# Minibinder variants against a bacterial FeoA-like protein

## The covered surface

The binder covered a mixed surface of helix and strand on its target, a bacterial ferrous iron transporter FeoA-like domain-containing protein. An exposed strand edge ran through this site, with a leucine-rich patch on one side and nonpolar side chains interspersed with arginines on the other. All structures and all changes in binding described here came from computation, and none was measured.

Target sequence: MTVLGVTIGKAEEHASEPAEACLSDWRRDCDAIVLELPGGDQLSARLRELGILPGTLIRVLRTGAHLVVQTGDTRLALRREDCDGVRVGAVPAVI

Starting binder sequence: SNPGGIFILNLGKILSEKEIEETVSYFANNVREAIRKDSEDGAEQWGEVLRVLFEKDRKLLEKLAERTVEKVRRESTEPNAERLLEIFEKQFQ

Computed backbone of the complex, before any changes:
């Protein structure tokens, strides 16, 4: 399921995007759509409680040992290792 | 408290006093760890995380940063504490 708006707020669009990656490897200031959460653990349940589900649009604001991501009006600080199991995909660029 | 790997902030929400104290404690604990390890990179990174989380609410950011610094000063006996706190604080200028 894709929840794309007409225009997604952007400050900068990077020229190269992978089709899919772990959230921990996503580039700063790039939007992503959540594809898959880690299966069956407490982390996955916690992310769902926060509204991070397949189809959720997120933006990576900071990378490193802790990621800061934004979904809607909420910013989250996540440990990098907790992001390794989160699969995300590219959002088509508006031309 | 939420000491695991996930720290949550709702940008459009007024934080309760409990949430403010949990946030201050979380950052203070991590800054104290950076001080204990003599890690300038750690102090810088934790300052940057706090700034990026709260950059849309400057007044709240300054409040949390000040309370975090006060808590670390009160709880730390390490001689390098002031130097690492200055690095942490540089992220908010």
């Amino acid at each position: 399921m894709t929840v794309l708006g007409v225009t997604i707020g952007k400050a900068e669009e990077h020229a190269s995007e992978p089709a899919e990656a772990c959230l921990s490897d996503w580039r700063r200031d790039c939007d992503a759509i959540v594809l898959e959460l880690p299966g069956g653990d407490q982390l996955s349940a916690r992310l769902r409680e926060l509204g991070i589900l397949p189809g959720t649009l997120i933006r990576v604001l900071r990378t490193g040992a802790h990621l800061v991501v934004q979904t809607g009006d909420t910013r989250l600080a996540l440990r990098r290792e907790d992001c390794d199991g989160v699969r995300v995909g590219a959002v088509p660029a508006v031309i | 408290s939420n000491p695991g790997g996930i720290f949550i902030l709702n940008l459009g929400k007024i934080l309760s006093e409990k949430e403010i104290e949990e946030t201050v404690s979380y950052f203070a604990n991590n800054v104290r760890e950076a001080i204990r390890k003599d890690s300038e990179d750690g102090a810088e990174q934790w300052g940057e995380v706090l700034r990026v989380l709260f950059e849309k609410d400057r007044k709240l950011l300054e409040k949390l940063a000040e309370r975090t610094v006060e808590k670390v000063r009160r709880e730390s006996t390490e001689p390098n504490a002031e130097r690492l706190l200055e690095i942490f604080e540089k992220q908010f200028q």

In the starting model, the binder's first strand and the loop after it paired with the target's backbone at D73, R75 and A77. Binder I6 and I8 lay against the patch formed by target L43, L47, L50, L76 and L78. The binder's second helix crossed target L61, R62, H66 and V68, while binder E48 and E55 formed salt bridges with target R62 and R75, respectively.

Every swap was made in the binder. Each design was compared with its parent, the best design up to that point, and its swaps were carried forward only where stated.

## The paired strand and the second helix

L11→P, in the loop after the first strand, was predicted to leave binding about the same. Leucine had rested against target D73 and shared a backbone hydrogen bond with it. Proline, which has no amide hydrogen, kept the packing but lost the bond. Either that bond contributed little or a stiffer loop made up for it, and the starting design remained the parent.

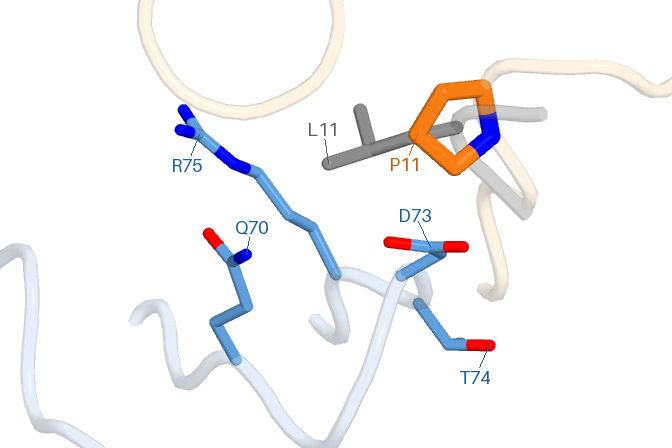
L11→P is shown near target Q70, D73, T74 and R75, with the old side chain in gray, the new one in orange and target residues in blue. Throughout, dashed lines are the polar contacts of just the one model drawn; some don't hold up in repeat predictions, and the text doesn't count them.

In the second helix, L53→I was computed to be unfavorable. Leucine had lain across target R75, L76 and A77, whereas isoleucine met V68 instead. Binder N10 gained a hydrogen bond to target T74 and binder V49 reached target V68, but binder E55 lost its packing against target R75. Because the two isomers differ in where they branch, the loss probably reflected a poorer fit to the target strand.

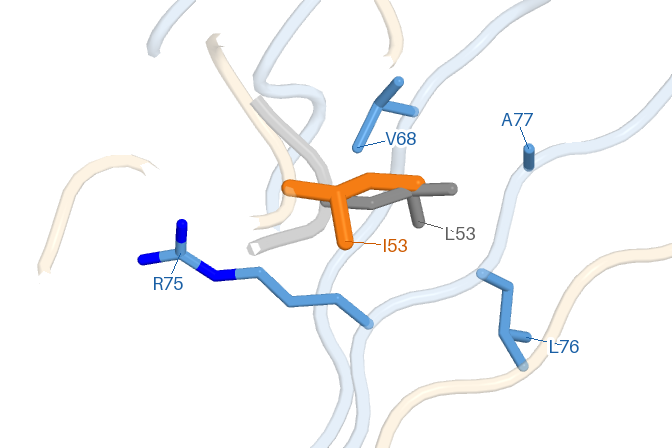
L53→I is shown with target V68, R75, L76 and A77.

The double swap G5→Y/E48→L was predicted to weaken binding greatly. Binder G5, in the loop before the strand, had only grazed target A77, R79 and D82, and E48 had both leaned on target R62 and paired with its charge. The design could not be placed reliably on the target. Tyrosine may have crowded the loop, and leucine could not form the salt bridge, but their effects were not separated.

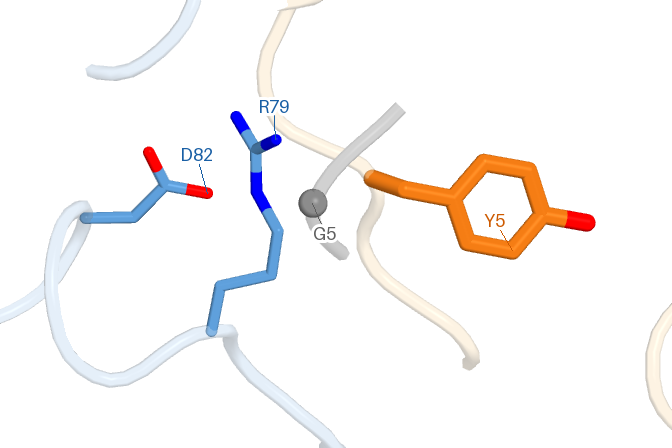
G5→Y is shown beside target R79 and D82.

I6→S/L9→E was expected to reduce affinity sharply. Binder I6 had nestled among target L43, L47 and L78, while L9 had hydrogen-bonded through its backbone to that of target R75. No dependable model of the new complex emerged. A small polar serine would cover the leucine patch poorly, and glutamate might suit the strand less well, so either swap could have contributed.

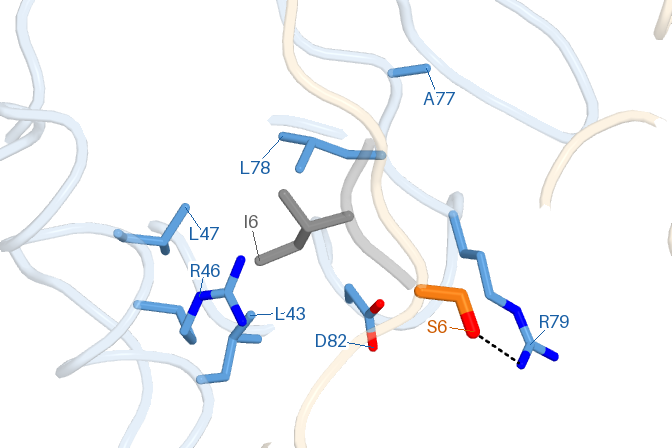
I6→S is shown among target L43, R46, L47, L78 and their neighbors.

L53→Q was computed to be highly unfavorable. Where leucine had fitted against target R75, L76 and A77, the contacts of glutamine could not be assigned, because the binder's position was uncertain. Glutamine is not very different in size, but its amide needs hydrogen-bond partners, and shielding it from water at this spot was probably costly.

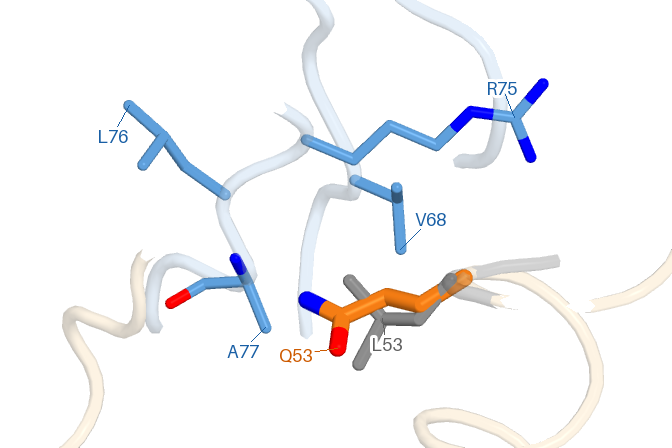
L53→Q is drawn against target V68, R75, L76 and A77.

Earlier in the same helix, E48→M was predicted to weaken binding by a wide margin. Glutamate had offered target R62 both packing and an opposite charge, of which methionine could supply only the first. The new design had no trustworthy bound arrangement, but as a single swap it suggested that the charge mattered. Loss of that charge might also have been enough to explain G5→Y/E48→L.

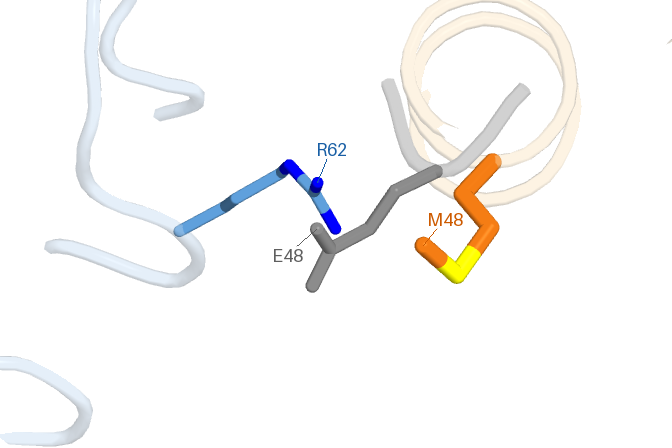
E48→M is shown next to target R62.

The strand swap N10→L was expected to have little effect on affinity. Asparagine had made only glancing contact with target D73 and T74, and leucine likewise just brushed T74. With the side chain so weakly engaged, extra nonpolar surface apparently found little to cover. The swap was not retained.

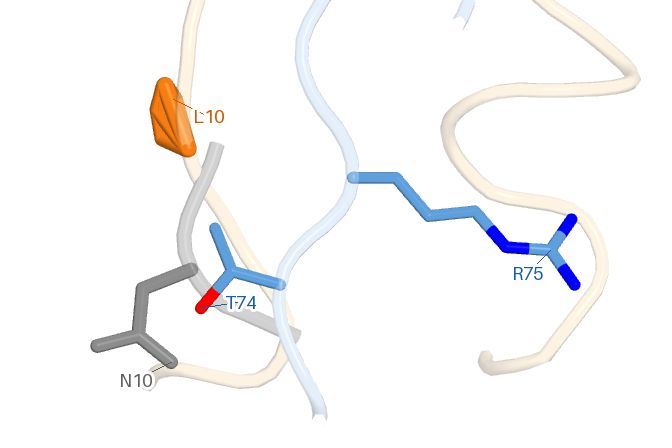
N10→L is shown near target T74 and R75, with the old binder superimposed on the new pose.

L53→W was predicted to weaken binding severely. No reliable interface replaced the one in which leucine had met target R75, L76 and A77. Tryptophan is largely nonpolar, but its rigid double ring was probably too big for the space between the binder helix and the target strand.

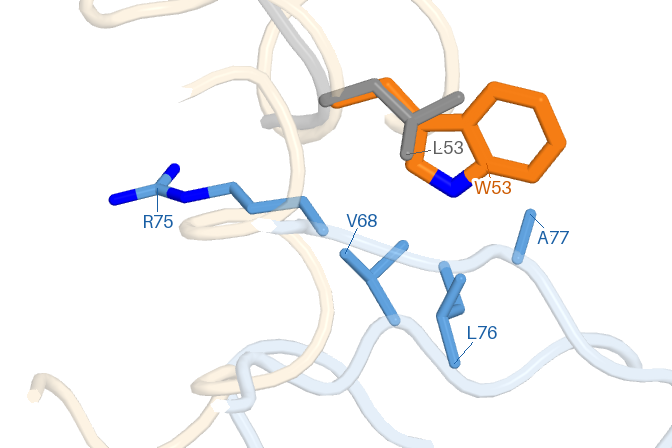
L53→W is shown with target V68, R75, L76 and A77, the variant being overlaid on the parent's pose.

In the loop after the second helix, E55→F was computed to be unfavorable. Glutamate had lain alongside target R75 and formed a salt bridge with it, and the design lacking it could not be positioned with confidence. An aromatic ring can stack on arginine, but here it seemed an inadequate substitute for the charge pair.

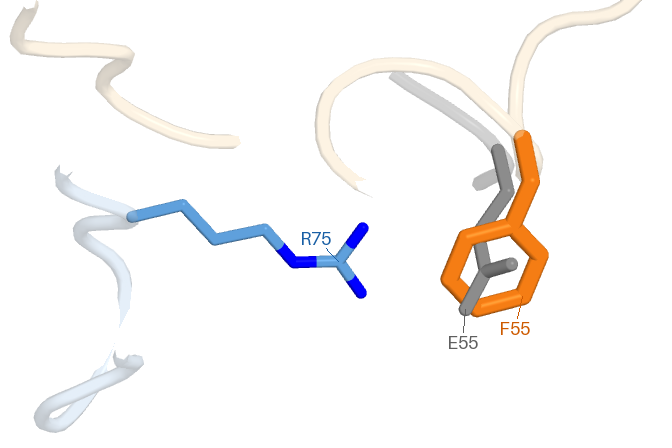
E55→F is shown beside target R75.

L53→S was expected to reduce affinity. Serine is too short to reproduce leucine's contacts with target R75, L76 and A77, and the binder's placement was again unresolved. The penalty was smaller than with glutamine or tryptophan, perhaps because a gap was easier to tolerate than a buried amide or an oversized ring.

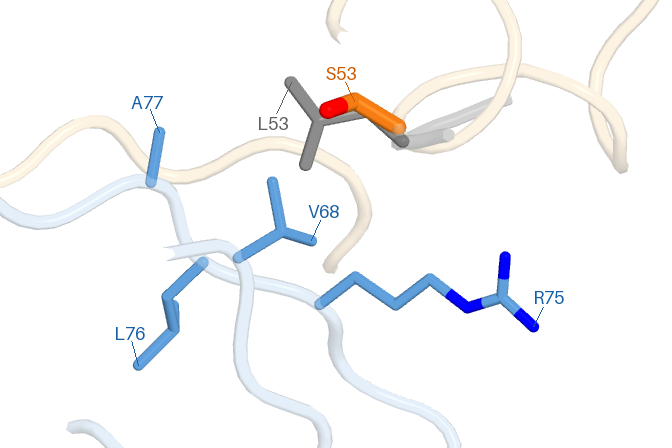
L53→S is drawn with target V68, R75, L76 and A77.

G5→Y/V49→A was computed to be strongly unfavorable. In the parent, G5 had sat at the fringe of target A77, R79 and D82, and V49 in the second helix had pressed against target R62. No credible pose was obtained for the design. Alanine would offer R62 less surface, and tyrosine would add bulk while restricting the loop's backbone. Since G5→Y was never tested alone, its share of the loss remained unknown.

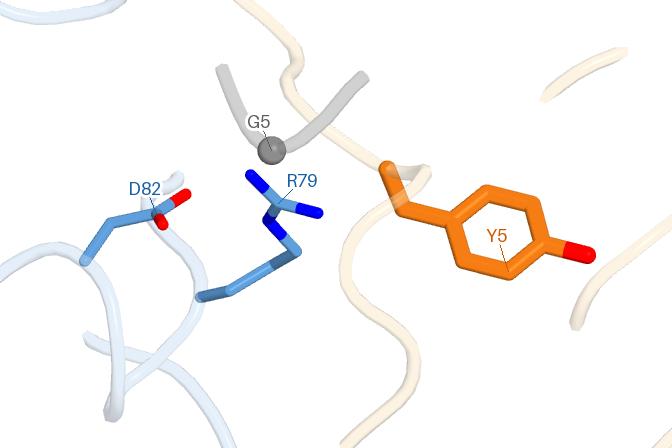
G5→Y is drawn with target R79 and D82.

## The strand edge and the flanking arginines

L11→Q was predicted to strengthen binding, and this design became the parent. Leucine's packing and backbone hydrogen bond with target D73 gave way to faint contacts between glutamine and target L50, D73 and T74. Binder E55 also stopped packing against target R75, although their salt bridge persisted. These contacts did not explain the gain.

The strand also sat differently in the new parent. Binder I8 and N10 now made the backbone bonds to target A77 and R75 that F7 and L9 had made before, which suggested that the pairing had slipped by one residue.

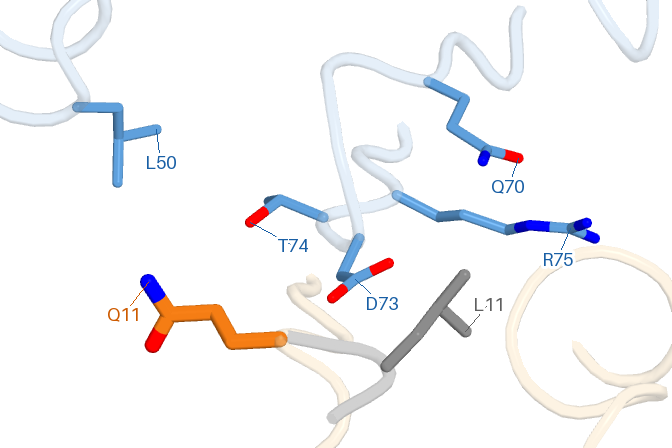
L11→Q is shown with target L50, Q70, D73, T74 and R75.

On that background, N10→H/E48→D was computed to be unfavorable. Binder position 10 exchanged its backbone pairing with target R75 for a hydrogen bond to T74. At binder position 48, aspartate kept the salt bridge to target R62 but, being a methylene shorter, no longer lay against it. The cost could have come from weaker strand pairing, lost packing or both.

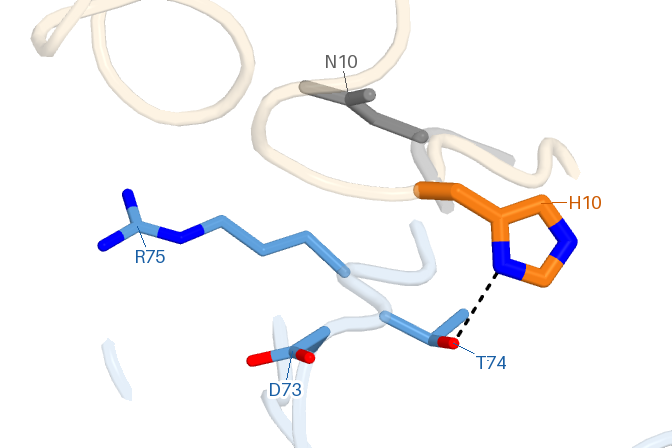
N10→H is shown near target D73, T74 and R75.

L53→V/E55→R was expected to reduce affinity greatly. In this parent, L53 had touched target V68, R75, L76 and A77, and E55 had paired with the charge of R75. The new design yielded no convincing complex. Valine is shorter than leucine and branches near the backbone, as isoleucine does, while arginine would put a positive charge beside target R75, already close to binder K56. Both swaps were plausible liabilities.

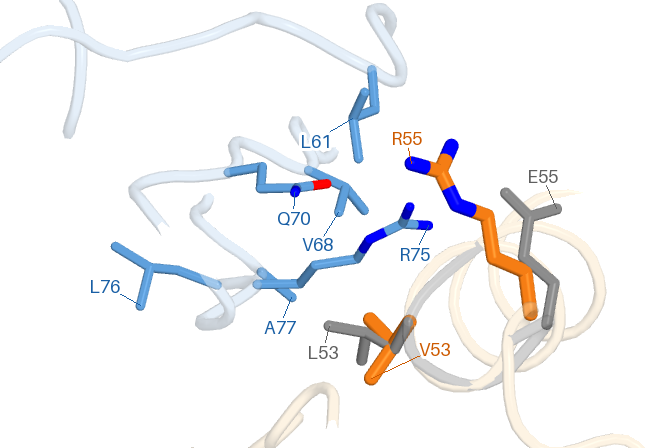
L53→V/E55→R is shown with target L61, V68, Q70, R75, L76 and A77, the variant being overlaid on the parent's pose.

Q45→D, in the second helix, was expected to enhance affinity and was carried forward with Q11. Glutamine had scarcely reached target R62, A65 and H66. Aspartate formed a salt bridge with R62 and a hydrogen bond with H66, and binder E55 regained its packing against target R75. The gain probably arose because a loosely engaged neutral amide became an acid that could join binder E48 around the positive charge of target R62.

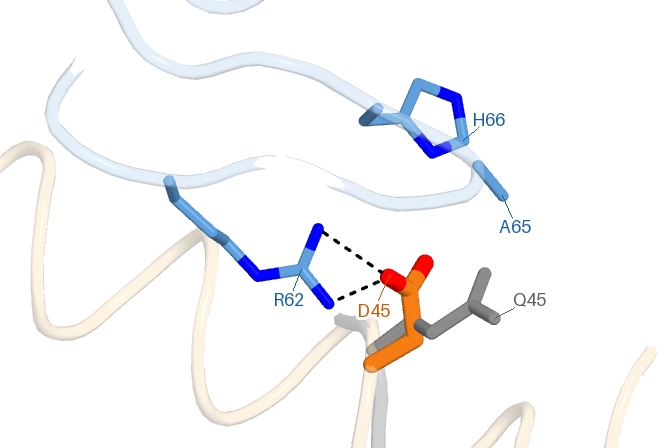
Q45→D is shown with target R62, A65 and H66.

Within the first strand, I8→P/L9→V was predicted to strengthen binding greatly, and both swaps passed into the parent. Previously, I8 had bonded to the backbone of target A77 and L9 had rested on target L50. Afterwards P8 lay against L50, and V9 paired with the backbone of target R75. Binder Q11 gained packing against target R75 and binder D45 added a hydrogen bond to the backbone of target H66, while binder L53 lost contact with target V68.

With binder F7 again opposite target A77, the strand had returned to its starting register. Proline cannot donate a backbone hydrogen bond, so it may have favored the alignment in which position 8 supplied packing instead, and valine is well suited to strands. Neither swap was tested alone, so the gain belonged to the pair.

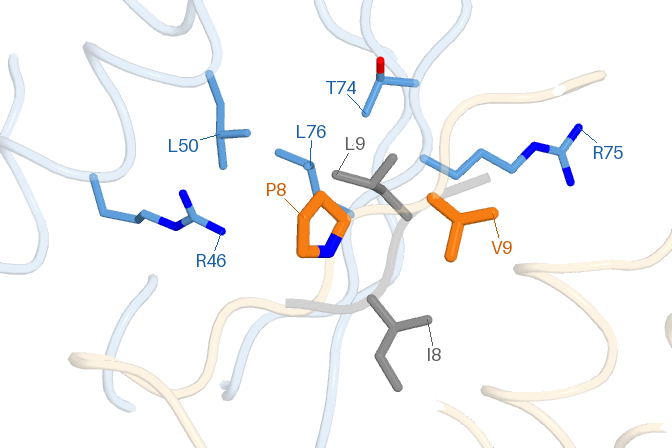
I8→P/L9→V is shown with target R46, L50, T74, R75 and L76, with the old binder superimposed on the new pose.

L53→F was computed to be highly unfavorable. Phenylalanine kept leucine's contacts with target R75, L76 and A77 and also reached V68, while binder D45 gained packing against target H66. The added contacts did not account for the loss. Strain from fitting a larger, flat ring was one possibility, consistent with the result for tryptophan.

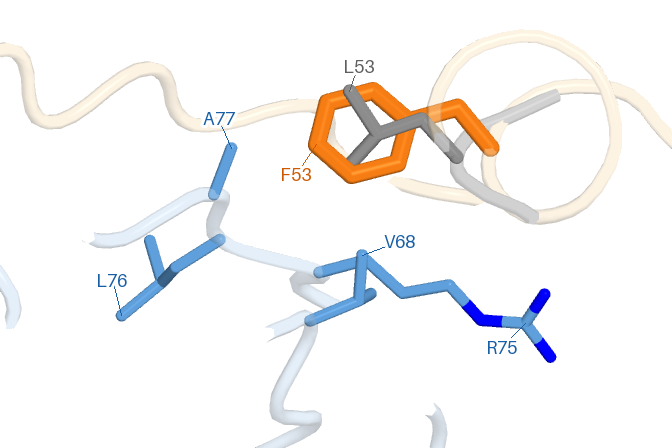
L53→F is shown against target V68, R75, L76 and A77.

## The whole interface

The best design overall carried I8→P/L9→V/L11→Q/Q45→D. Its interface was modelled with confidence, and it was predicted to bind far more strongly than the starting design.

Final binder sequence: SNPGGIFPVNQGKILSEKEIEETVSYFANNVREAIRKDSEDGAEDWGEVLRVLFEKDRKLLEKLAERTVEKVRRESTEPNAERLLEIFEKQFQ

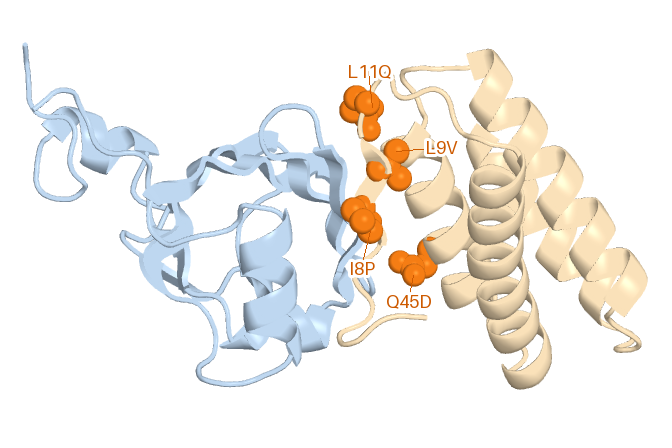
The final complex is shown with the target in pale blue, the binder in pale orange and the side chains that differ from the start as orange spheres.

Taken together, the predictions favored a binder that paired with the target's strand edge and covered the surface on both sides. Binder F7, V9 and Q11 made backbone bonds to target A77, R75 and D73, while nonpolar I6 and P8 covered the leucine patch. Proline at 8 and valine at 9 were favored together. Glutamine was preferred at 11, and position 10 tolerated leucine in the starting design.

Along the binder's second helix and the following loop, the predictions favored acids facing the target's arginines: D45 and E48 at R62, and E55 at R75. Binder W46, V49 and V52 supplied packing across target L61, R62, H66 and V68. At binder position 53, leucine outperformed every smaller, polar, β-branched or aromatic replacement tried. The models argued against replacing that leucine or removing the acids at 48 and 55. Less directly, because the evidence came from double swaps, they also argued against a bulky residue at 5, a small polar one at 6 and a shortened side chain at 49.